# Mutations in a minibinder against ATP synthase subunit delta

The target is ATP synthase subunit delta from Eubacteriales.

Target sequence: MVELVSKTYASALFEVANENNQLDQLREELTFVLEMFEKHPEFYRFYITPQISKEEKKQVLQELFKSHLSIEVLNFLKIILDKRRTHDLKRIVNKYVQFVNDHNNIVEGIITTVIPLENKNKEHLENKLSNMTGKKIQLKNEIDPSIIGGILVRIGDKVIDGTIQSRLNELQKDLAQIIV

Starting binder: PIFTEEEIEALDPDDRALLLGFLAFLDDDDDLDDEAIVRVAAFLIRNGPDDEQARRALRRRFRRRLQ

This is the structural model for those sequences.
Amino acid sequence: MVELVSKTYASALFEVANENNQLDQLREELTFVLEMFEKHPEFYRFYITPQISKEEKKQVLQELFKSHLSIEVLNFLKIILDKRRTHDLKRIVNKYVQFVNDHNNIVEGIITTVIPLENKNKEHLENKLSNMTGKKIQLKNEIDPSIIGGILVRIGDKVIDGTIQSRLNELQKDLAQIIV
Amino acid sequence: PIFTEEEIEALDPDDRALLLGFLAFLDDDDDLDDEAIVRVAAFLIRNGPDDEQARRALRRRFRRRLQ
Repeated sequence: MVELVSKTYASALFEVANENNQLDQLREELTFVLEMFEKHPEFYRFYITPQISKEEKKQVLQELFKSHLSIEVLNFLKIILDKRRTHDLKRIVNKYVQFVNDHNNIVEGIITTVIPLENKNKEHLENKLSNMTGKKIQLKNEIDPSIIGGILVRIGDKVIDGTIQSRLNELQKDLAQIIV
Repeated sequence: PIFTEEEIEALDPDDRALLLGFLAFLDDDDDLDDEAIVRVAAFLIRNGPDDEQARRALRRRFRRRLQ
């Protein structure tokens, strides 16, 4: 039932966005909305709480986002409010993103580094992976200093571990053998 | 009522389905099928989900076709 609801609302948005040639634009706008809810949990609680009227919530959404979001995304967020589907928003947005990626033959992955990867190097890796897979690979750079150095790439269930942490584990094994 | 029964019957099947789906959607009718929900939600995304905006958009759409 929840998965069907998510597909239904995401399909409605996809239909409008595809008609208007806005598929990528609305994906970016919805991603921005989810990031704002993550950065400002008090605003997410405001969006989901049943103790604030739908009319008040719509006014706040309009004032906060009117200069950042298209009218289509604003209308969509208000429909989600009207139908009491606010707890499903992340699932709905993720389903929409899935539809856009499928339409574009895009597979998303995560590349983990200690410091931000230069765009030129990221593009080269993306191109190489895309040629190998026959799909358009797009990598999101995430920062994790605990890998010490190198890169970790995750695409679906596949993991490519080129980290210094792994290299140090091998060195520790070699040193343990010598000290004995 | 926004339209008489005669006016509703004069609408083509797609417009009639949109109108009836819209009215059921406003009443929180959980028995709407997925196709109807998609149709109505897409209309509201295009035209605005506020009742008065949506009703004006429906009247404008149907007036052009009934002429």

All structures and binding effects described here are computed predictions, not measurements.

## 1. I8L/L32V/F62M

Binder residues I8 (helix 1), L32 (a loop) and F62 (helix 4) make no steady target contact. Judged against the parent, here the starting binder, I8L/L32V/F62M is predicted to confer diminished binding. The replacements make no steady contact either, while binder P49 loses target I79, suggesting an indirect effect.

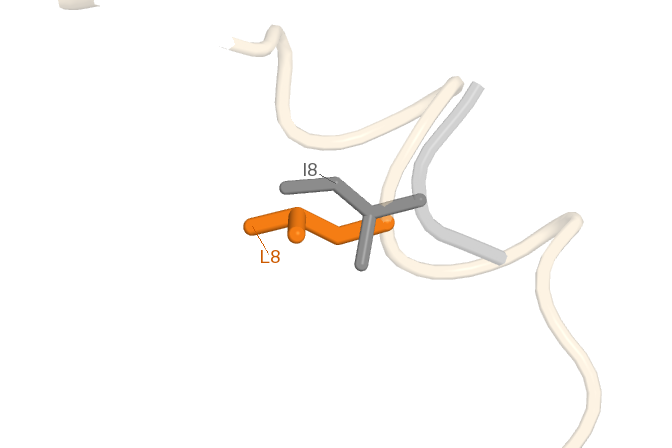
I8L, with no target residue near enough to draw; close-ups show old side chains in gray, new ones in orange and target residues in blue. Here and below, any dashes link polar atoms that lie close in one sampled model; only those that persist from model to model count as bonds in the text.

## 2. D28E/D34L/A42R/N47D

Loop residue D28 forms a salt bridge with target K83. In helix 3, D34 packs against target L4, A42 grazes A12, E15 and V16, and N47 grazes N75. In the D28E/D34L/A42R/N47D variant, the binder's predicted hold is far weaker. No reliable pose emerges, leaving the cause unresolved.

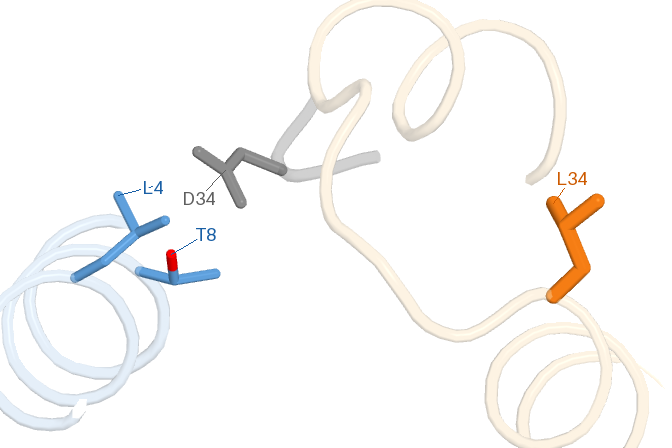
D34L overlaid on the parent's pose, with target L4 and T8.

## 3. V38I/I45L

In helix 3, V38 contacts target T8, S11 and A12. I45 nestles among target A12, L13, V16, E72 and F76, and makes a backbone hydrogen bond to N75. Put simply, V38I/I45L is expected to make the binder stick far less tightly. Its placement is uncertain. Both mutations preserve hydrophobicity, so side-chain shape may matter at either position.

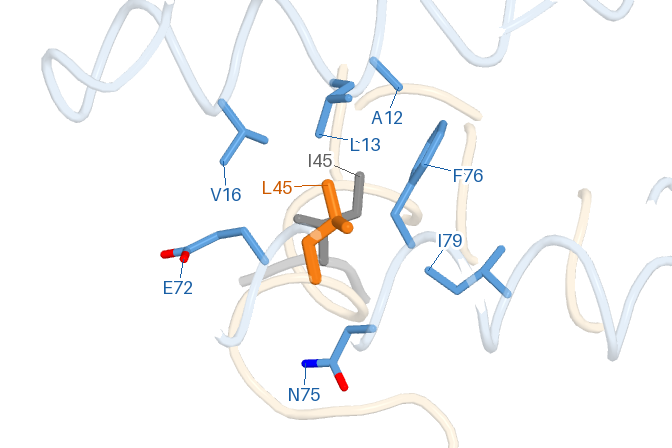
I45L with target A12, L13, V16, E72, N75, F76 and I79.

## 4. F3I/D34P/A41V/R63E

D34 rests on target L4, A41 in helix 3 only brushes target A12 and I79, and F3 and R63 lack steady contacts. Once F3I/D34P/A41V/R63E is made, the modelled interaction is strengthened, and this variant becomes the parent.

P34 retains target L4, V41 packs against Y9, A12 and I79, and I3 and E63 remain off the interface. Binder I37 loses target Y9, and I45 loses A12. Valine plausibly fills hydrophobic space that alanine leaves empty, although its contribution is not isolated.

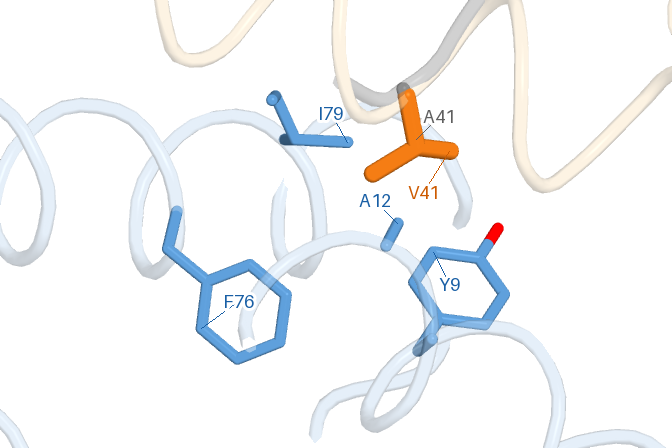
A41V with target Y9, A12, F76 and I79.

## 5. L26M/I37T

L26 in helix 2 has no steady target contact, and I37 in helix 3 rests on target T8. Judged against the parent, L26M/I37T confers improved predicted binding and is carried forward. T37 keeps the T8 contact and M26 gains none, so the contacts do not explain the improvement.

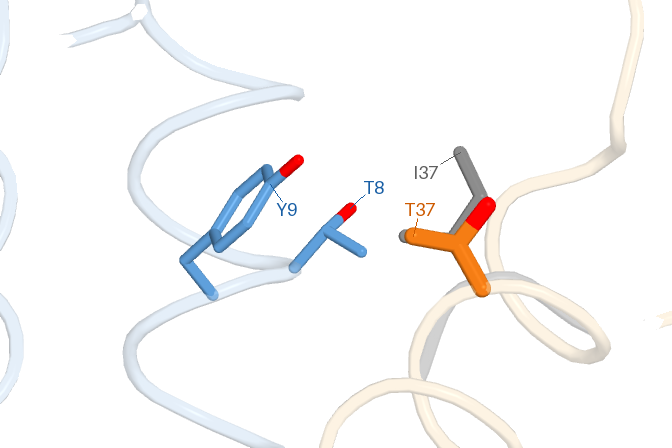
I37T with target T8 and Y9.

## 6. F25Q/L44R/P49S

F25 in helix 2 packs against target K83 and makes a backbone hydrogen bond to it. L44 in helix 3 touches target I79, and loop residue P49 contacts N75, K78 and I79. In the F25Q/L44R/P49S variant, the computed hold is much weaker.

Q25 hydrogen-bonds to target K83 without packing, and S49 loses I79. R44 keeps target I79 and forms a salt bridge with D82, but lies near the positive K83. Binder D28 loses its salt bridge, and V38 loses target S11. Reduced nonpolar packing and charge repulsion may both contribute.

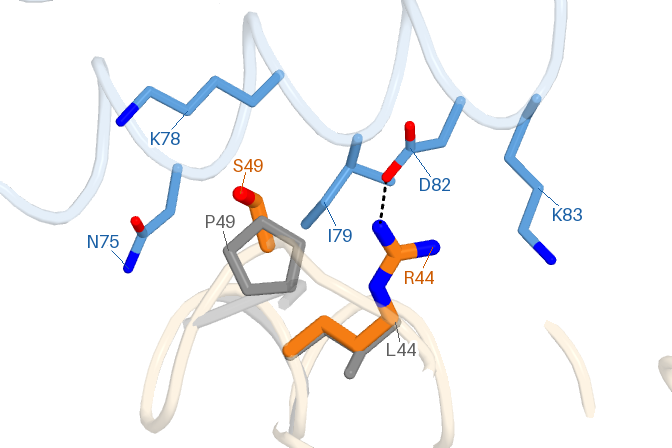
P49S and L44R with target N75, K78, I79, D82 and K83.

## 7. F25W/V41K/A42K/L44R

F25 contacts target K83, V41 contacts Y9, A12 and I79, A42 skims A12, E15 and V16, and L44 touches I79. Put simply, F25W/V41K/A42K/L44R is predicted to make the binder stick much less tightly.

W25 packs against target I79 and K83. K42 forms salt bridges with target E15 and E19, as R44 does with D82. However, K41 trades target A12 and I79 for T8, binder R46 loses E15, and P49 loses N75 and I79. The added ion pairs apparently cannot offset placing charges on a hydrophobic patch.

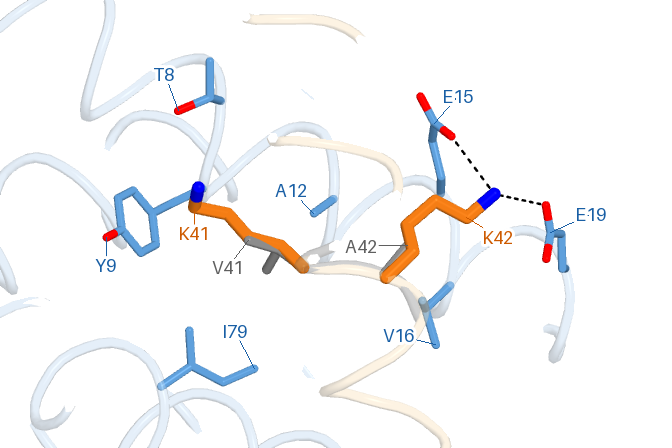
V41K and A42K with target T8, Y9, A12, E15, V16, E19 and I79.

## 8. V38H/P49H

V38 lies against target T8, S11 and A12, and P49 against N75, K78 and I79. Once V38H/P49H is made, the predicted interaction is roughly preserved, and the parent is retained.

H38 hydrogen-bonds to target S11, E15 and the A12 backbone. H49 hydrogen-bonds to target K58 and keeps K78. Binder A42 gains packing against target A12, while V41 loses I79. New polar contacts may balance lost packing.

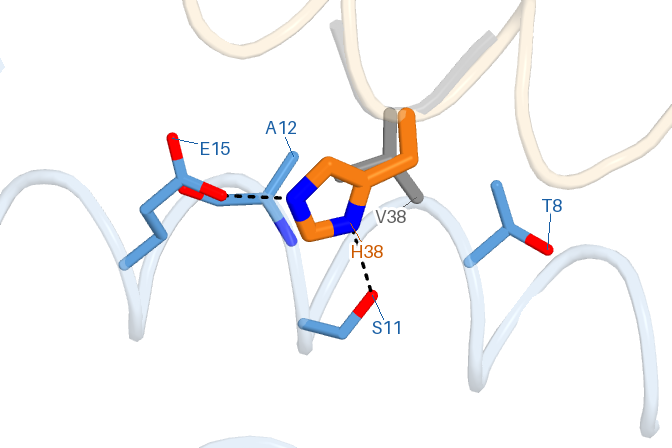
V38H with target T8, S11, A12 and E15.

## 9. D33P/V38L/R61Y

V38 contacts target T8, S11 and A12, whereas D33 (a loop) and R61 (helix 4) have no steady partners. Judged against the parent, D33P/V38L/R61Y is predicted to confer improved binding, making it the new parent.

L38 touches target S11 and A12, and the other replacements stay off the interface. Proline might stiffen the loop before helix 3, but the contacts offer no clear explanation.

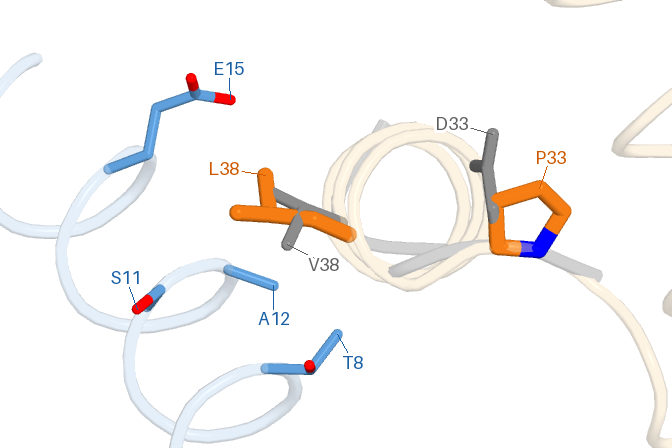
V38L and D33P with target T8, S11, A12 and E15.

## 10. A36I/L38A

A36 in helix 3 has no steady target contact, and L38 sits against target S11 and A12. In the A36I/L38A variant, the modelled hold is essentially unchanged, and the parent stays. I36 gains no contact and A38 only grazes target T8, S11 and A12, suggesting that leucine's packing is dispensable.

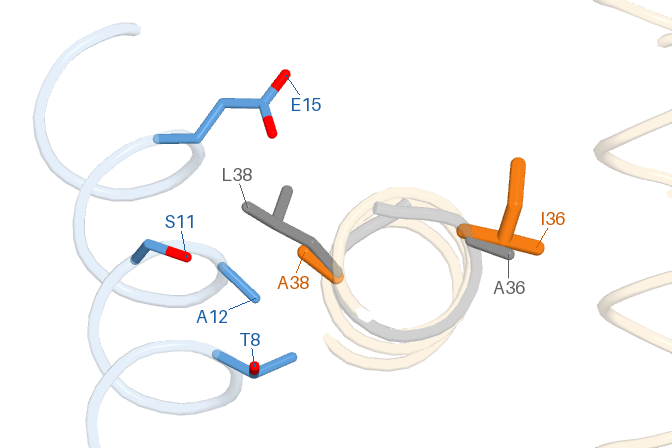
L38A and A36I with target T8, S11, A12 and E15.

## 11. D30S/L38K

Loop residue D30 brushes target K83, and L38 contacts S11 and A12. Put simply, D30S/L38K is expected to leave the binder sticking about as before, so it is not adopted.

S30 has no steady contact. K38 keeps leucine's partners, hydrogen-bonds to target S11 and forms a salt bridge with E15. The cost of shedding water from these polar groups may offset their pairing.

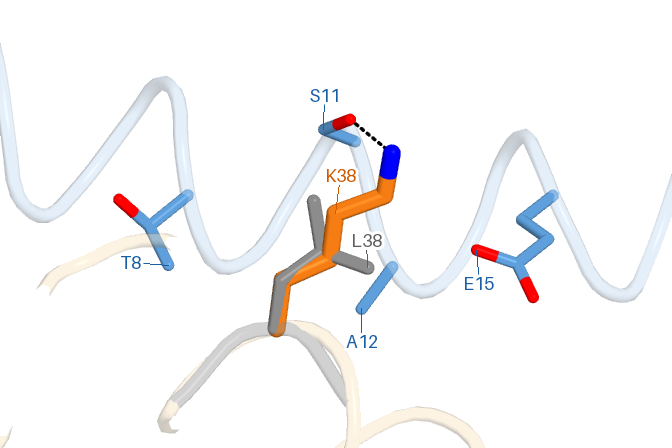
L38K with target T8, S11, A12 and E15.

## 12. T37I/L44Y

T37 touches target T8, and L44 touches I79. Once T37I/L44Y is made, the computed interaction is severely undermined. Both replacements keep those partners, but binder P49 loses target I79. Tyrosine, like arginine, may fit position 44 less well than leucine, although reverting to I37 could also contribute.

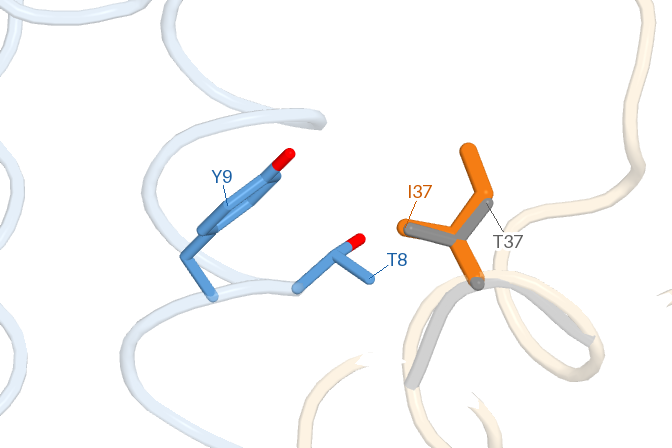
T37I with target T8 and Y9.

## 13. V41F/R46H

V41 packs against target Y9, A12 and I79. R46 in helix 3 forms salt bridges with target E15 and E19 and rests on V16. Judged against the parent, V41F/R46H confers greatly diminished predicted binding. No dependable pose results. Phenylalanine may be too bulky, and the shorter, mostly neutral histidine is unlikely to sustain arginine's salt bridges.

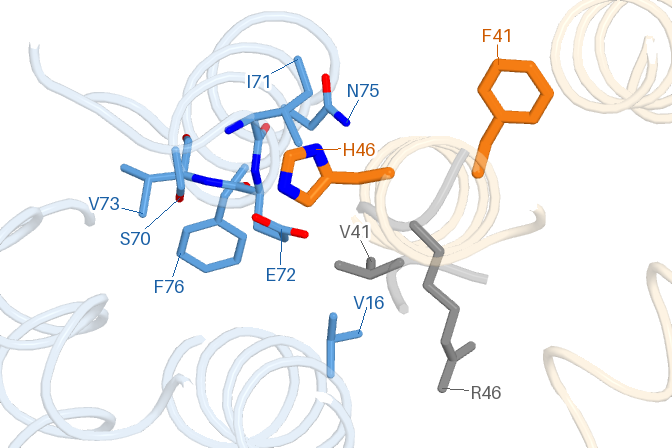
V41F and R46H overlaid on the parent's pose, with target residues including V16, E72, N75 and F76.

## 14. L38Y/R46T

L38 contacts target S11 and A12, while R46 engages E15, V16 and E19. In the L38Y/R46T variant, the predicted hold is far weaker. The binder shifts, neither replacement makes steady contact, and F25 loses its hydrogen bond to target K83. Losing arginine's charge pairing is a plausible cause, though tyrosine's bulk may also matter.

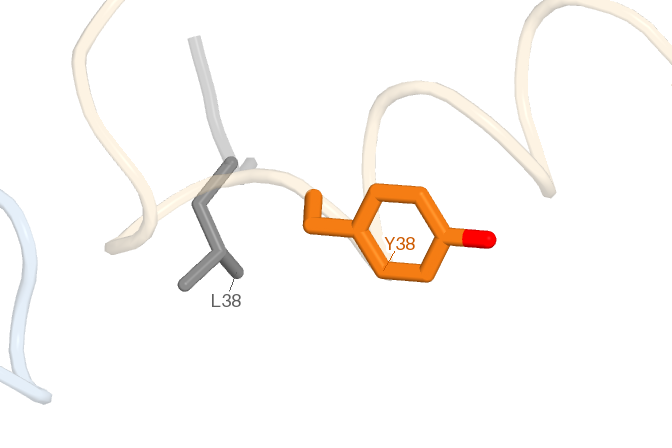
L38Y with the parent overlaid on the variant's pose and no target residue near enough to draw.

## 15. L38I/R46I

L38 again starts against target S11 and A12, and R46 against E15, V16 and E19. Put simply, L38I/R46I is predicted to make the binder stick far less tightly. It cannot be placed confidently. I46 offers no charge to the target glutamates, but I38 also appears in the poorly placed trial 3 variant, so either could be responsible.

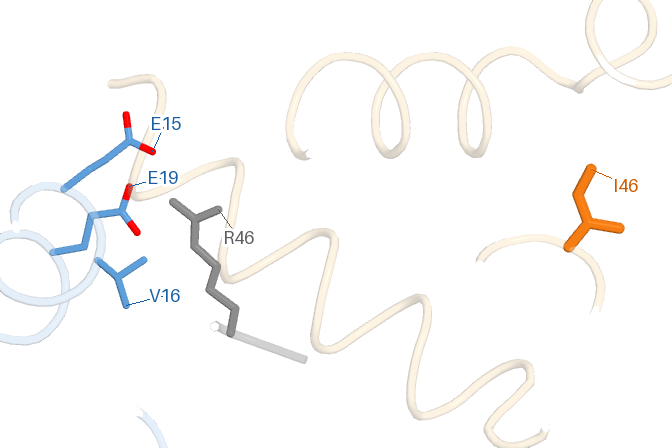
R46I overlaid on the parent's pose, with target E15, V16 and E19.

## 16. L20R/L38A

L20 in helix 2 lacks steady target contacts, and L38 touches target S11 and A12. Once L20R/L38A is made, the modelled interaction is largely preserved, and the parent is kept. R20 stays off the interface and A38 merely skims target T8, S11 and A12, again suggesting that position 38 needs little bulk.

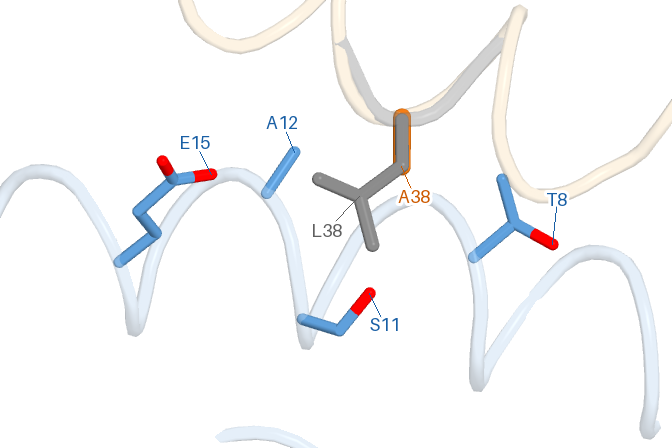
L38A with target T8, S11, A12 and E15.

## 17. D29G/A42G/R46S

Loop residue D29 grazes target K83, A42 now packs against A12, and R46 engages E15, V16 and E19. Judged against the parent, D29G/A42G/R46S is predicted to confer diminished binding.

G29 still brushes target K83, G42 skims A12 and V16, and S46 skims only V16. Binder L38 exchanges target S11 for E15. The missing salt bridges probably contribute, and glycine may loosen helix 3.

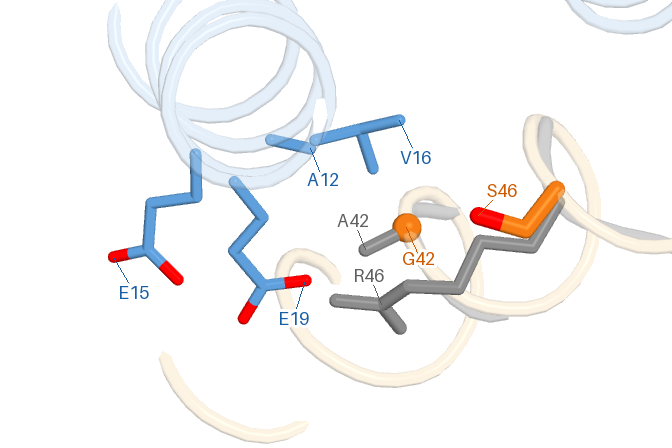
R46S and A42G with target A12, E15, V16 and E19.

## The final design and what the target favors

The best design is the trial 9 variant, which accumulates F3I/L26M/D33P/D34P/I37T/V38L/A41V/R61Y/R63E. It has a confidently modelled interface and far better predicted binding than the starting binder.

Final binder: PIITEEEIEALDPDDRALLLGFLAFMDDDDDLPPEATLRVVAFLIRNGPDDEQARRALRRYFERRLQ

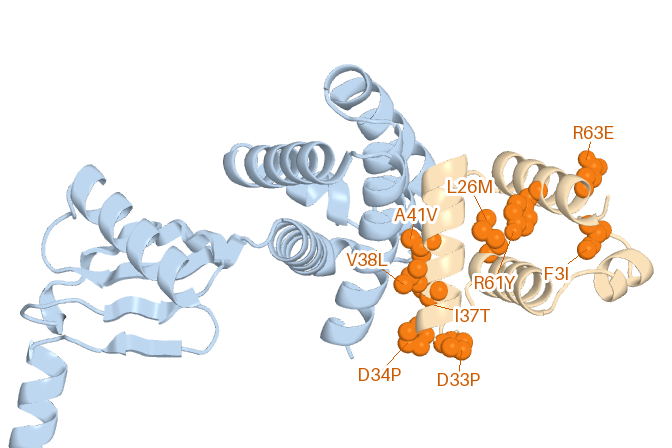
The final complex, with the target pale blue, the binder pale orange and side chains that differ from the start as orange spheres.

The predictions favor a binder helix that presents modestly sized hydrophobic side chains to the target's helices. V41 meets target Y9, A12 and I79, L44 meets I79, and I45 meets A12, L13, V16, E72 and F76. Binder A42, F25 and P49 extend this packing, while P34 and T37 cover target L4 and T8.

Complementary charges flank this core, with binder R46 facing target E15 and E19, and D28 facing target K83. Every variant replacing R46 has weaker predicted binding. Position 38 is more permissive, accommodating leucine, alanine, lysine or histidine, although variants with isoleucine or tyrosine there fare poorly.

The predictions argue against charged or aromatic residues at binder positions 41 and 44, and against trading core packing for extra salt bridges. Because every trial combines mutations, these preferences remain inferences.